# Reading an antibody interface on CymR

The starting design is an antibody Fv that has no reliably modelled position on its target, the HTH-type transcriptional regulator CymR from Planctomycetia.

Target sequence: MTVSAKTEYACIAMIQLAARYESGQPARLREIVEAQGIPQPFLVQIMAQLKAAGLVLTSRGAAGGYRLAYAPDRISLADIFQVIEGSGDQTESNLQKPTPATEALCGVWGQICQARTKILEEVTLANLAARVAEQPDEMFYI

Starting design: VH: QITLKESGPTLVKPTQTLTLTCTFSGFSKSSPVVEESWIRQPPGKALEWLASISKNDVKSYNPSLKSRLTVTKDTSKNQVVLTMTNMDPVDTATYYCARQERPSFKYWGQGTLVTVSS VL: DIQMTQSPSSLSTSVGDRVTITCRASQDIFDLLAWYQQKPGKAPKLLIYDVTTLQSGVASRFSGSGSGTDFTFTISSLQPEDVATYFCQQNFMDIVTFGQGTKLEIK

Every rise, fall or lack of change described here is computed rather than measured, as is every structure. Numbering runs sequentially along each chain. Binder residues carry a VH or VL label, and the others belong to CymR.

## The loops of VH and VL

Problem: Round 1 tries VH E35D + N56G, shortening an acid in CDR-H1 and removing an amide in CDR-H2. With no dependable contacts to go on, what would you expect?

Solution: Predicted affinity falls, and the start remains the working design. The variant's placement is also uncertain, so contacts cannot say why.

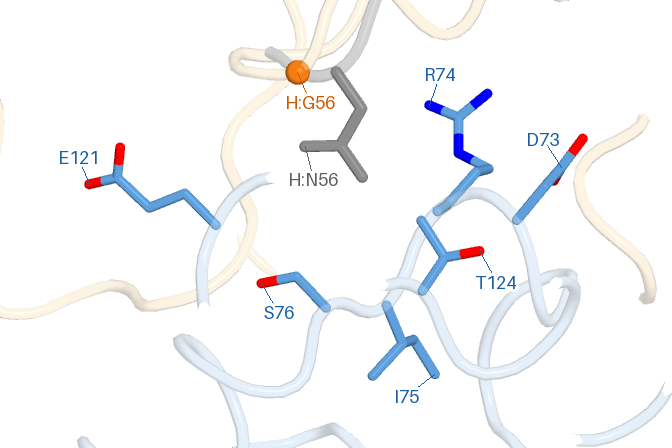
VH N56G near target Asp73 and Arg74, with the old side chain gray, the new one orange and target residues blue. Only one of the repeated predictions is pictured each time, with dashes for its possible hydrogen bonds; a bond that most other predictions lack is treated as absent in the text.

Problem: In round 2, VH P32M + S60N trades a rigid ring for a flexible chain and a hydroxyl for an amide. Which way does it go?

Solution: The pair lowers predicted affinity and is dropped. The Fv still has no settled position.

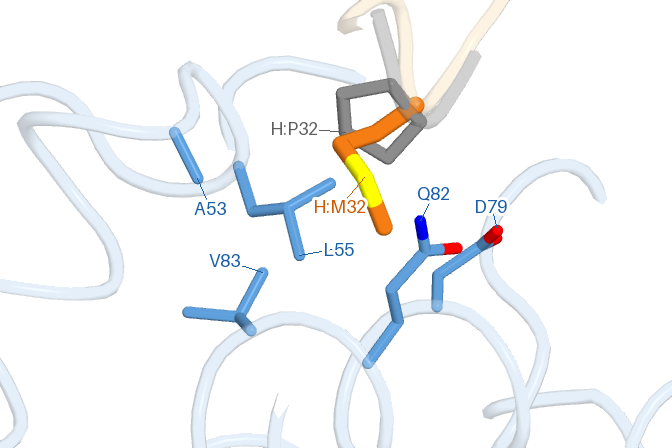
VH P32M beside target Leu55, Gln82 and Val83.

Problem: What happens in round 3, when VH P32A + VL L32K puts a methyl group in CDR-H1 and a positive charge in CDR-L1?

Solution: Again predicted affinity falls. Neither swap can be singled out, and no trustworthy interface emerges.

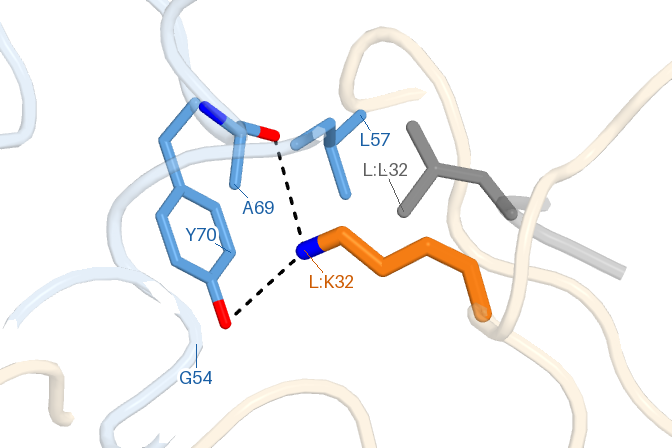
VL L32K near target Leu57, Ala69 and Tyr70.

Problem: Round 4 makes a single swap, VH P103D. Does CDR-H3 prefer an acid to proline?

Solution: No, predicted affinity drops. Without a reliable docking geometry, the cause stays open.

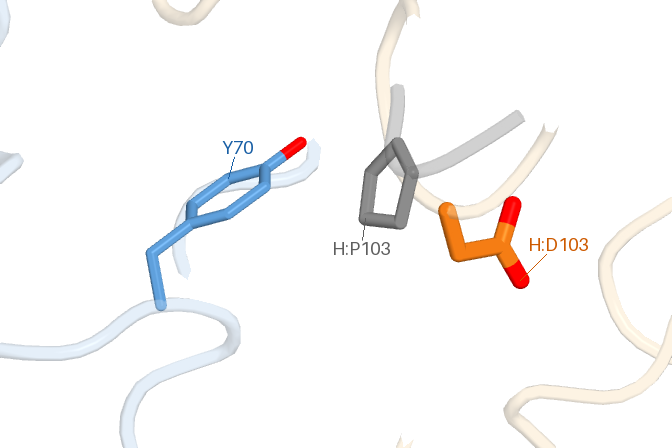
VH P103D beside target Tyr70.

Problem: Round 5 combines VH V58D + VL M93I, adding an acid to CDR-H2 and a branched side chain to CDR-L3. How does it fare?

Solution: It falls below the working design in predicted affinity. Its position is too doubtful to interpret.

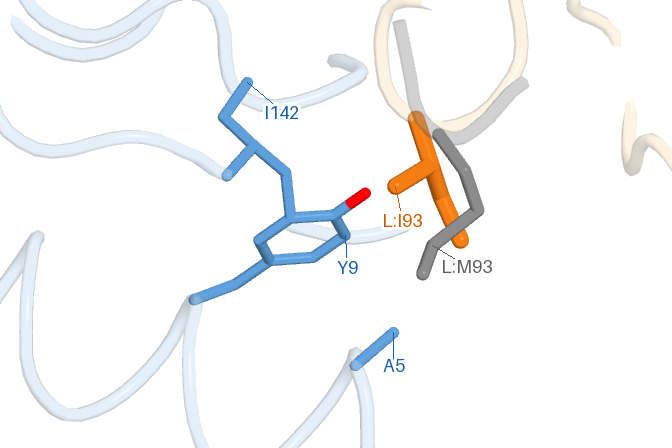
VL M93I near target Ala5, Tyr9 and Ile142, with the old binder laid onto the new pose.

Problem: What does a negative charge do elsewhere in CDR-H2, through VH S60E in round 6?

Solution: Predicted affinity declines, with no firm contacts to explain it. The start is still the working design.

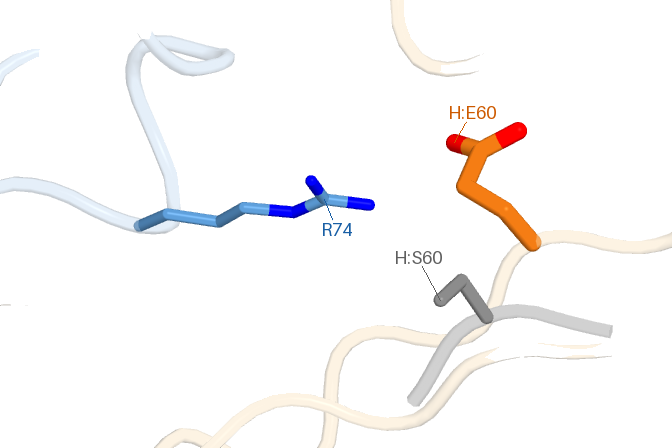
VH S60E near target Arg74.

## The surface around target Leu57 and Tyr70

Problem: Round 7 enlarges an aromatic ring in CDR-L1 with VL F30W. The phenylalanine has no assignable partners. Does ring size matter?

Solution: Predicted affinity rises sharply, and this becomes the working design. The Fv now has a defined position, with VL Trp30 against Pro26 and the strand residues Leu57, Thr58, Ser59 and Arg67. The broader indole probably covers enough of this surface to anchor the complex.

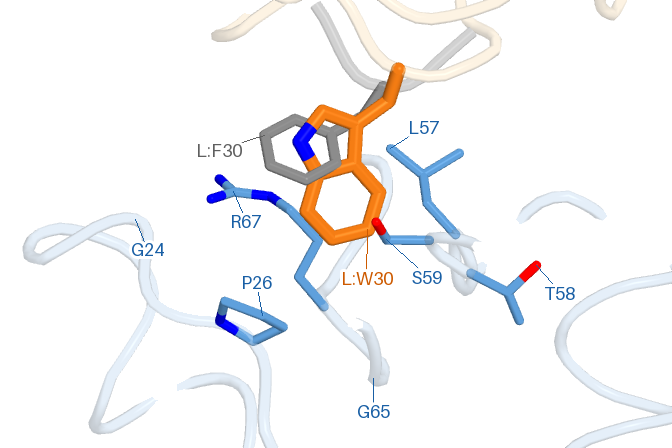
VL F30W among target Pro26, Leu57, Ser59 and Arg67.

Problem: VH Pro103 now rests on Tyr70, and VL Leu32 on Leu57. What follows when round 8 enlarges one and trims the other, VH P103L + VL L32A?

Solution: Predicted affinity rises, and both swaps are kept. VH Leu103 lies against Ala69 and Tyr70 and makes a backbone hydrogen bond to Tyr70. VL Ala32 still touches Leu57, VL Trp30 extends to Gly65 and Tyr66, and VH Arg102 reaches Ala53, although VL Asp94 loses hydrogen bonds to Tyr21 and the Ala71 backbone. Leucine offers a backbone NH that proline lacks, and alanine may allow closer seating, but their contributions cannot be separated.

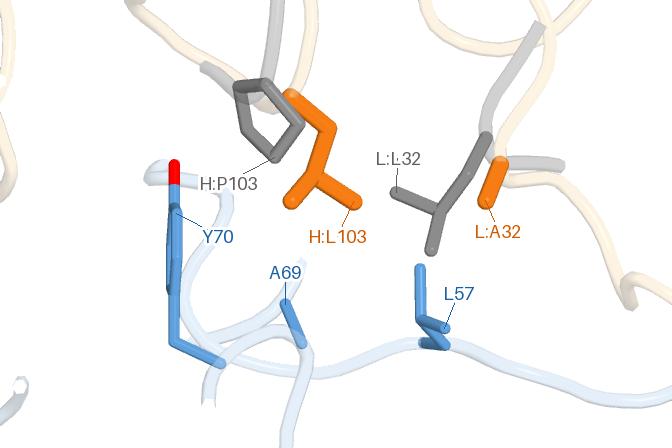
VH P103L + VL L32A with target Leu57, Ala69 and Tyr70.

Problem: Neither VH Ser31 nor VL Asp50 touches the target consistently. Will round 9, VH S31P + VL D50F, make a difference?

Solution: Yes, the pair raises predicted affinity and joins the working design. VL Phe50 in CDR-L2 covers Lys51, Gly54 and Leu57, while VH Pro31 only grazes Ala53 and Gln82. Elsewhere, VH Pro32 meets Gln82, VL Asp31 meets Thr58, and VH Asn56 hydrogen-bonds to the Asp73 backbone. The gain could come from aromatic packing, a stiffer CDR-H1, or both.

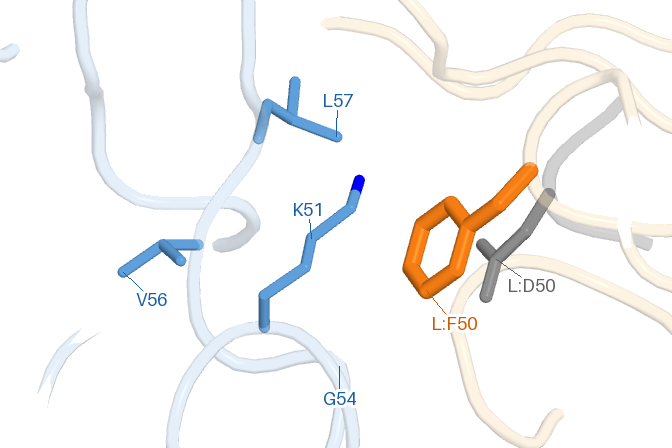
VL D50F beside target Lys51, Gly54 and Leu57.

Problem: VL Met93 lies against Tyr21 and Arg67. What does shortening it with VL M93V do in round 10?

Solution: Predicted affinity holds about level, and the methionine stays. Valine only brushes those residues, which suggests that close packing here contributes little.

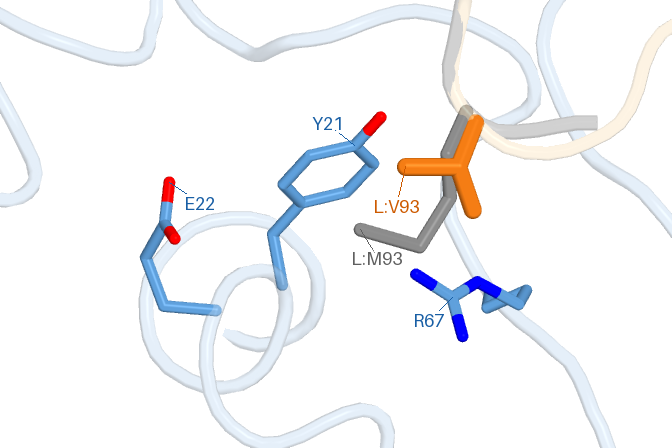
VL M93V near target Tyr21 and Arg67.

## The helices bearing target Lys51 and Asp79

Problem: VH Val33 contacts Leu55 and Tyr70, while VH Arg102 rests on Gly54 and hydrogen-bonds to the Ala52 backbone. How does round 11, VH V33L + R102F, compare?

Solution: Predicted affinity falls, so neither swap is kept. VH Leu33 adds contact with Asp79 and VH Phe102 sits on Ala53 and Gly54, but the Ala52 bond disappears and VH Pro32 leaves Leu55. The extra nonpolar surface apparently fails to repay those losses.

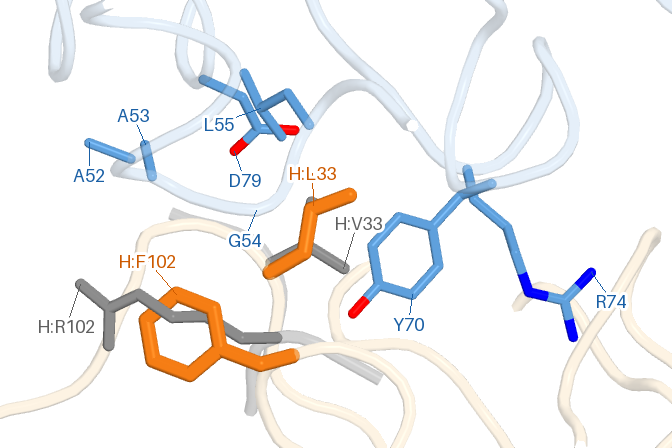
VH V33L + R102F among target Ala52, Gly54, Leu55, Tyr70 and Asp79.

Problem: Round 12 tries VH K55Y + R102S. The CDR-H2 lysine forms a salt bridge with Asp79, and the arginine engages Ala52 and Gly54. What do neutral, hydroxyl-bearing replacements do?

Solution: They lower predicted affinity. VH Tyr55 finds no lasting partner, VH Ser102 makes a backbone hydrogen bond to Tyr70 in place of the arginine's contacts, and VL Phe50 slips off Lys51. The missing salt bridge is plausibly part of the cost.

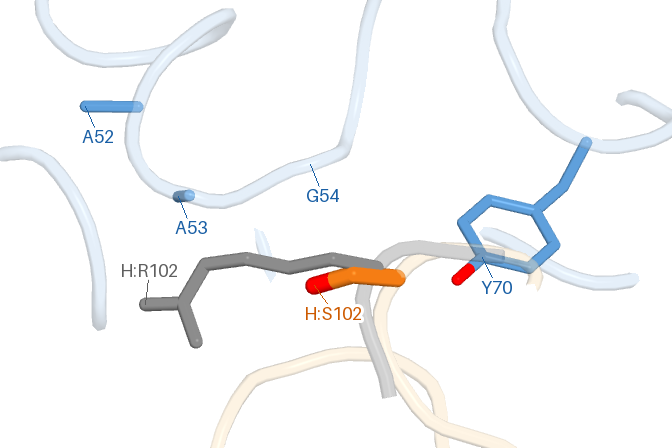
VH R102S with target Ala52, Gly54 and Tyr70.

Problem: VH Pro32 nestles among Ala53, Leu55, Asp79, Gln82 and Val83. VL Asp31 pairs with the charge of Lys51 and hydrogen-bonds to the side chain and backbone of Thr58. Where does round 13, VH P32R + VL D31S, lead?

Solution: Predicted affinity falls steeply. VH Arg32 merely skims Ala53 and Gln82, and VL Ser31 hardly reaches Leu57 and Thr58. VH Asn56 loses its Asp73 bond, VH Arg102 leaves Gly54, and VL Phe50 leaves Lys51. Disturbing a snug fit and a polar network together probably loosens both chains.

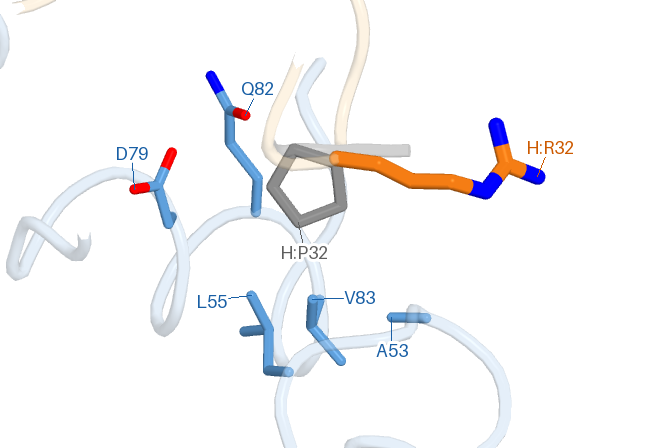
VH P32R beside target Ala53, Leu55, Asp79 and Gln82.

Problem: VH Gln100 lightly touches Tyr70, and VL Phe50 covers Lys51, Gly54 and Leu57. What do you expect of VH Q100P + VL F50R in round 14?

Solution: The fall in predicted affinity is large. The Fv can no longer be placed reliably, so any explanation is tentative: arginine may repel Lys51 while giving up ring packing, and proline may distort CDR-H3.

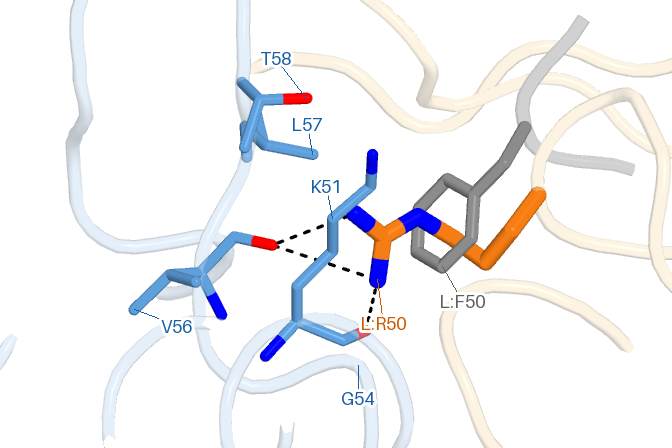
VL F50R near target Lys51, Gly54 and Leu57.

Problem: Round 15 makes VL D31T alone. How does threonine compare with the aspartate that engages Lys51 and Thr58?

Solution: Predicted affinity falls, leaving the working design unchanged. VL Thr31 makes only glancing contact with Leu57 and Thr58, without the salt bridge or hydrogen bonds. VH Leu103 and VL Ala32 lose Leu57, and VH Arg102 loses Gly54. The carboxylate seems to help hold neighbouring loops in place.

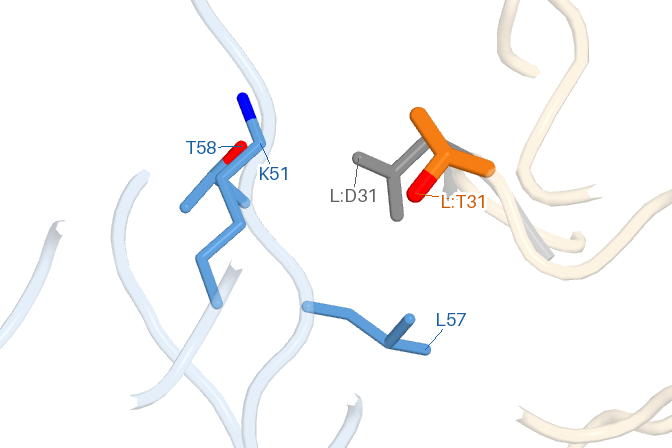
VL D31T with target Lys51, Leu57 and Thr58.

## The whole interface

The best design of the series carries VH S31P + P103L and VL F30W + L32A + D50F. Its predicted affinity is far above the start's, and its interface is modelled with confidence.

Final design: VH: QITLKESGPTLVKPTQTLTLTCTFSGFSKSPPVVEESWIRQPPGKALEWLASISKNDVKSYNPSLKSRLTVTKDTSKNQVVLTMTNMDPVDTATYYCARQERLSFKYWGQGTLVTVSS VL: DIQMTQSPSSLSTSVGDRVTITCRASQDIWDALAWYQQKPGKAPKLLIYFVTTLQSGVASRFSGSGSGTDFTFTISSLQPEDVATYFCQQNFMDIVTFGQGTKLEIK

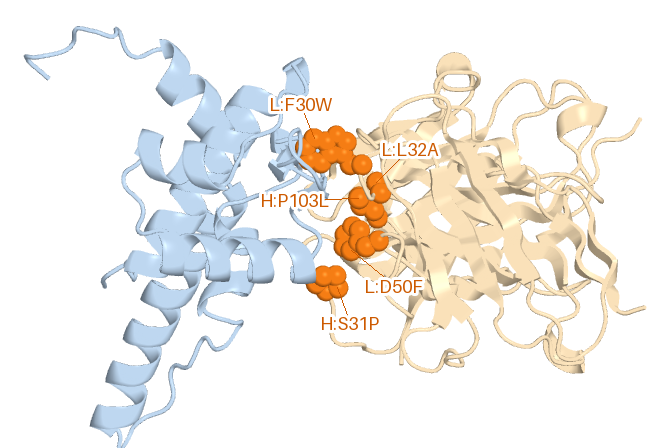
The final complex, with the target pale blue, the binder pale orange and side chains that differ from the start as orange spheres.

On the target's strands around Leu57, the predictions favor a broad aromatic, VL Trp30, next to an acid, VL Asp31, that engages Lys51 and Thr58. Single swaps support both. Paired swaps suggest a small VL Ala32, an aromatic VL Phe50, and a nonpolar VH Leu103 whose backbone can bond to Tyr70.

Toward the helices, they favor compact VH Pro32 and VH Val33 over Leu55, positive VH Lys55 opposite Asp79, and VH Arg102 as a hydrogen-bond donor to Ala52, though this evidence also comes from pairs. The acids VH Glu35 and VL Asp94 meet Arg74 in the model, while VL position 93 tolerates valine.

The predictions argue against neutralizing the salt bridges to Lys51 and Asp79. With less certainty about the individual swaps, they also discourage a long, charged side chain at VH position 32, proline at VH position 100, and a positive charge at VL position 50 beside the target's Lys51.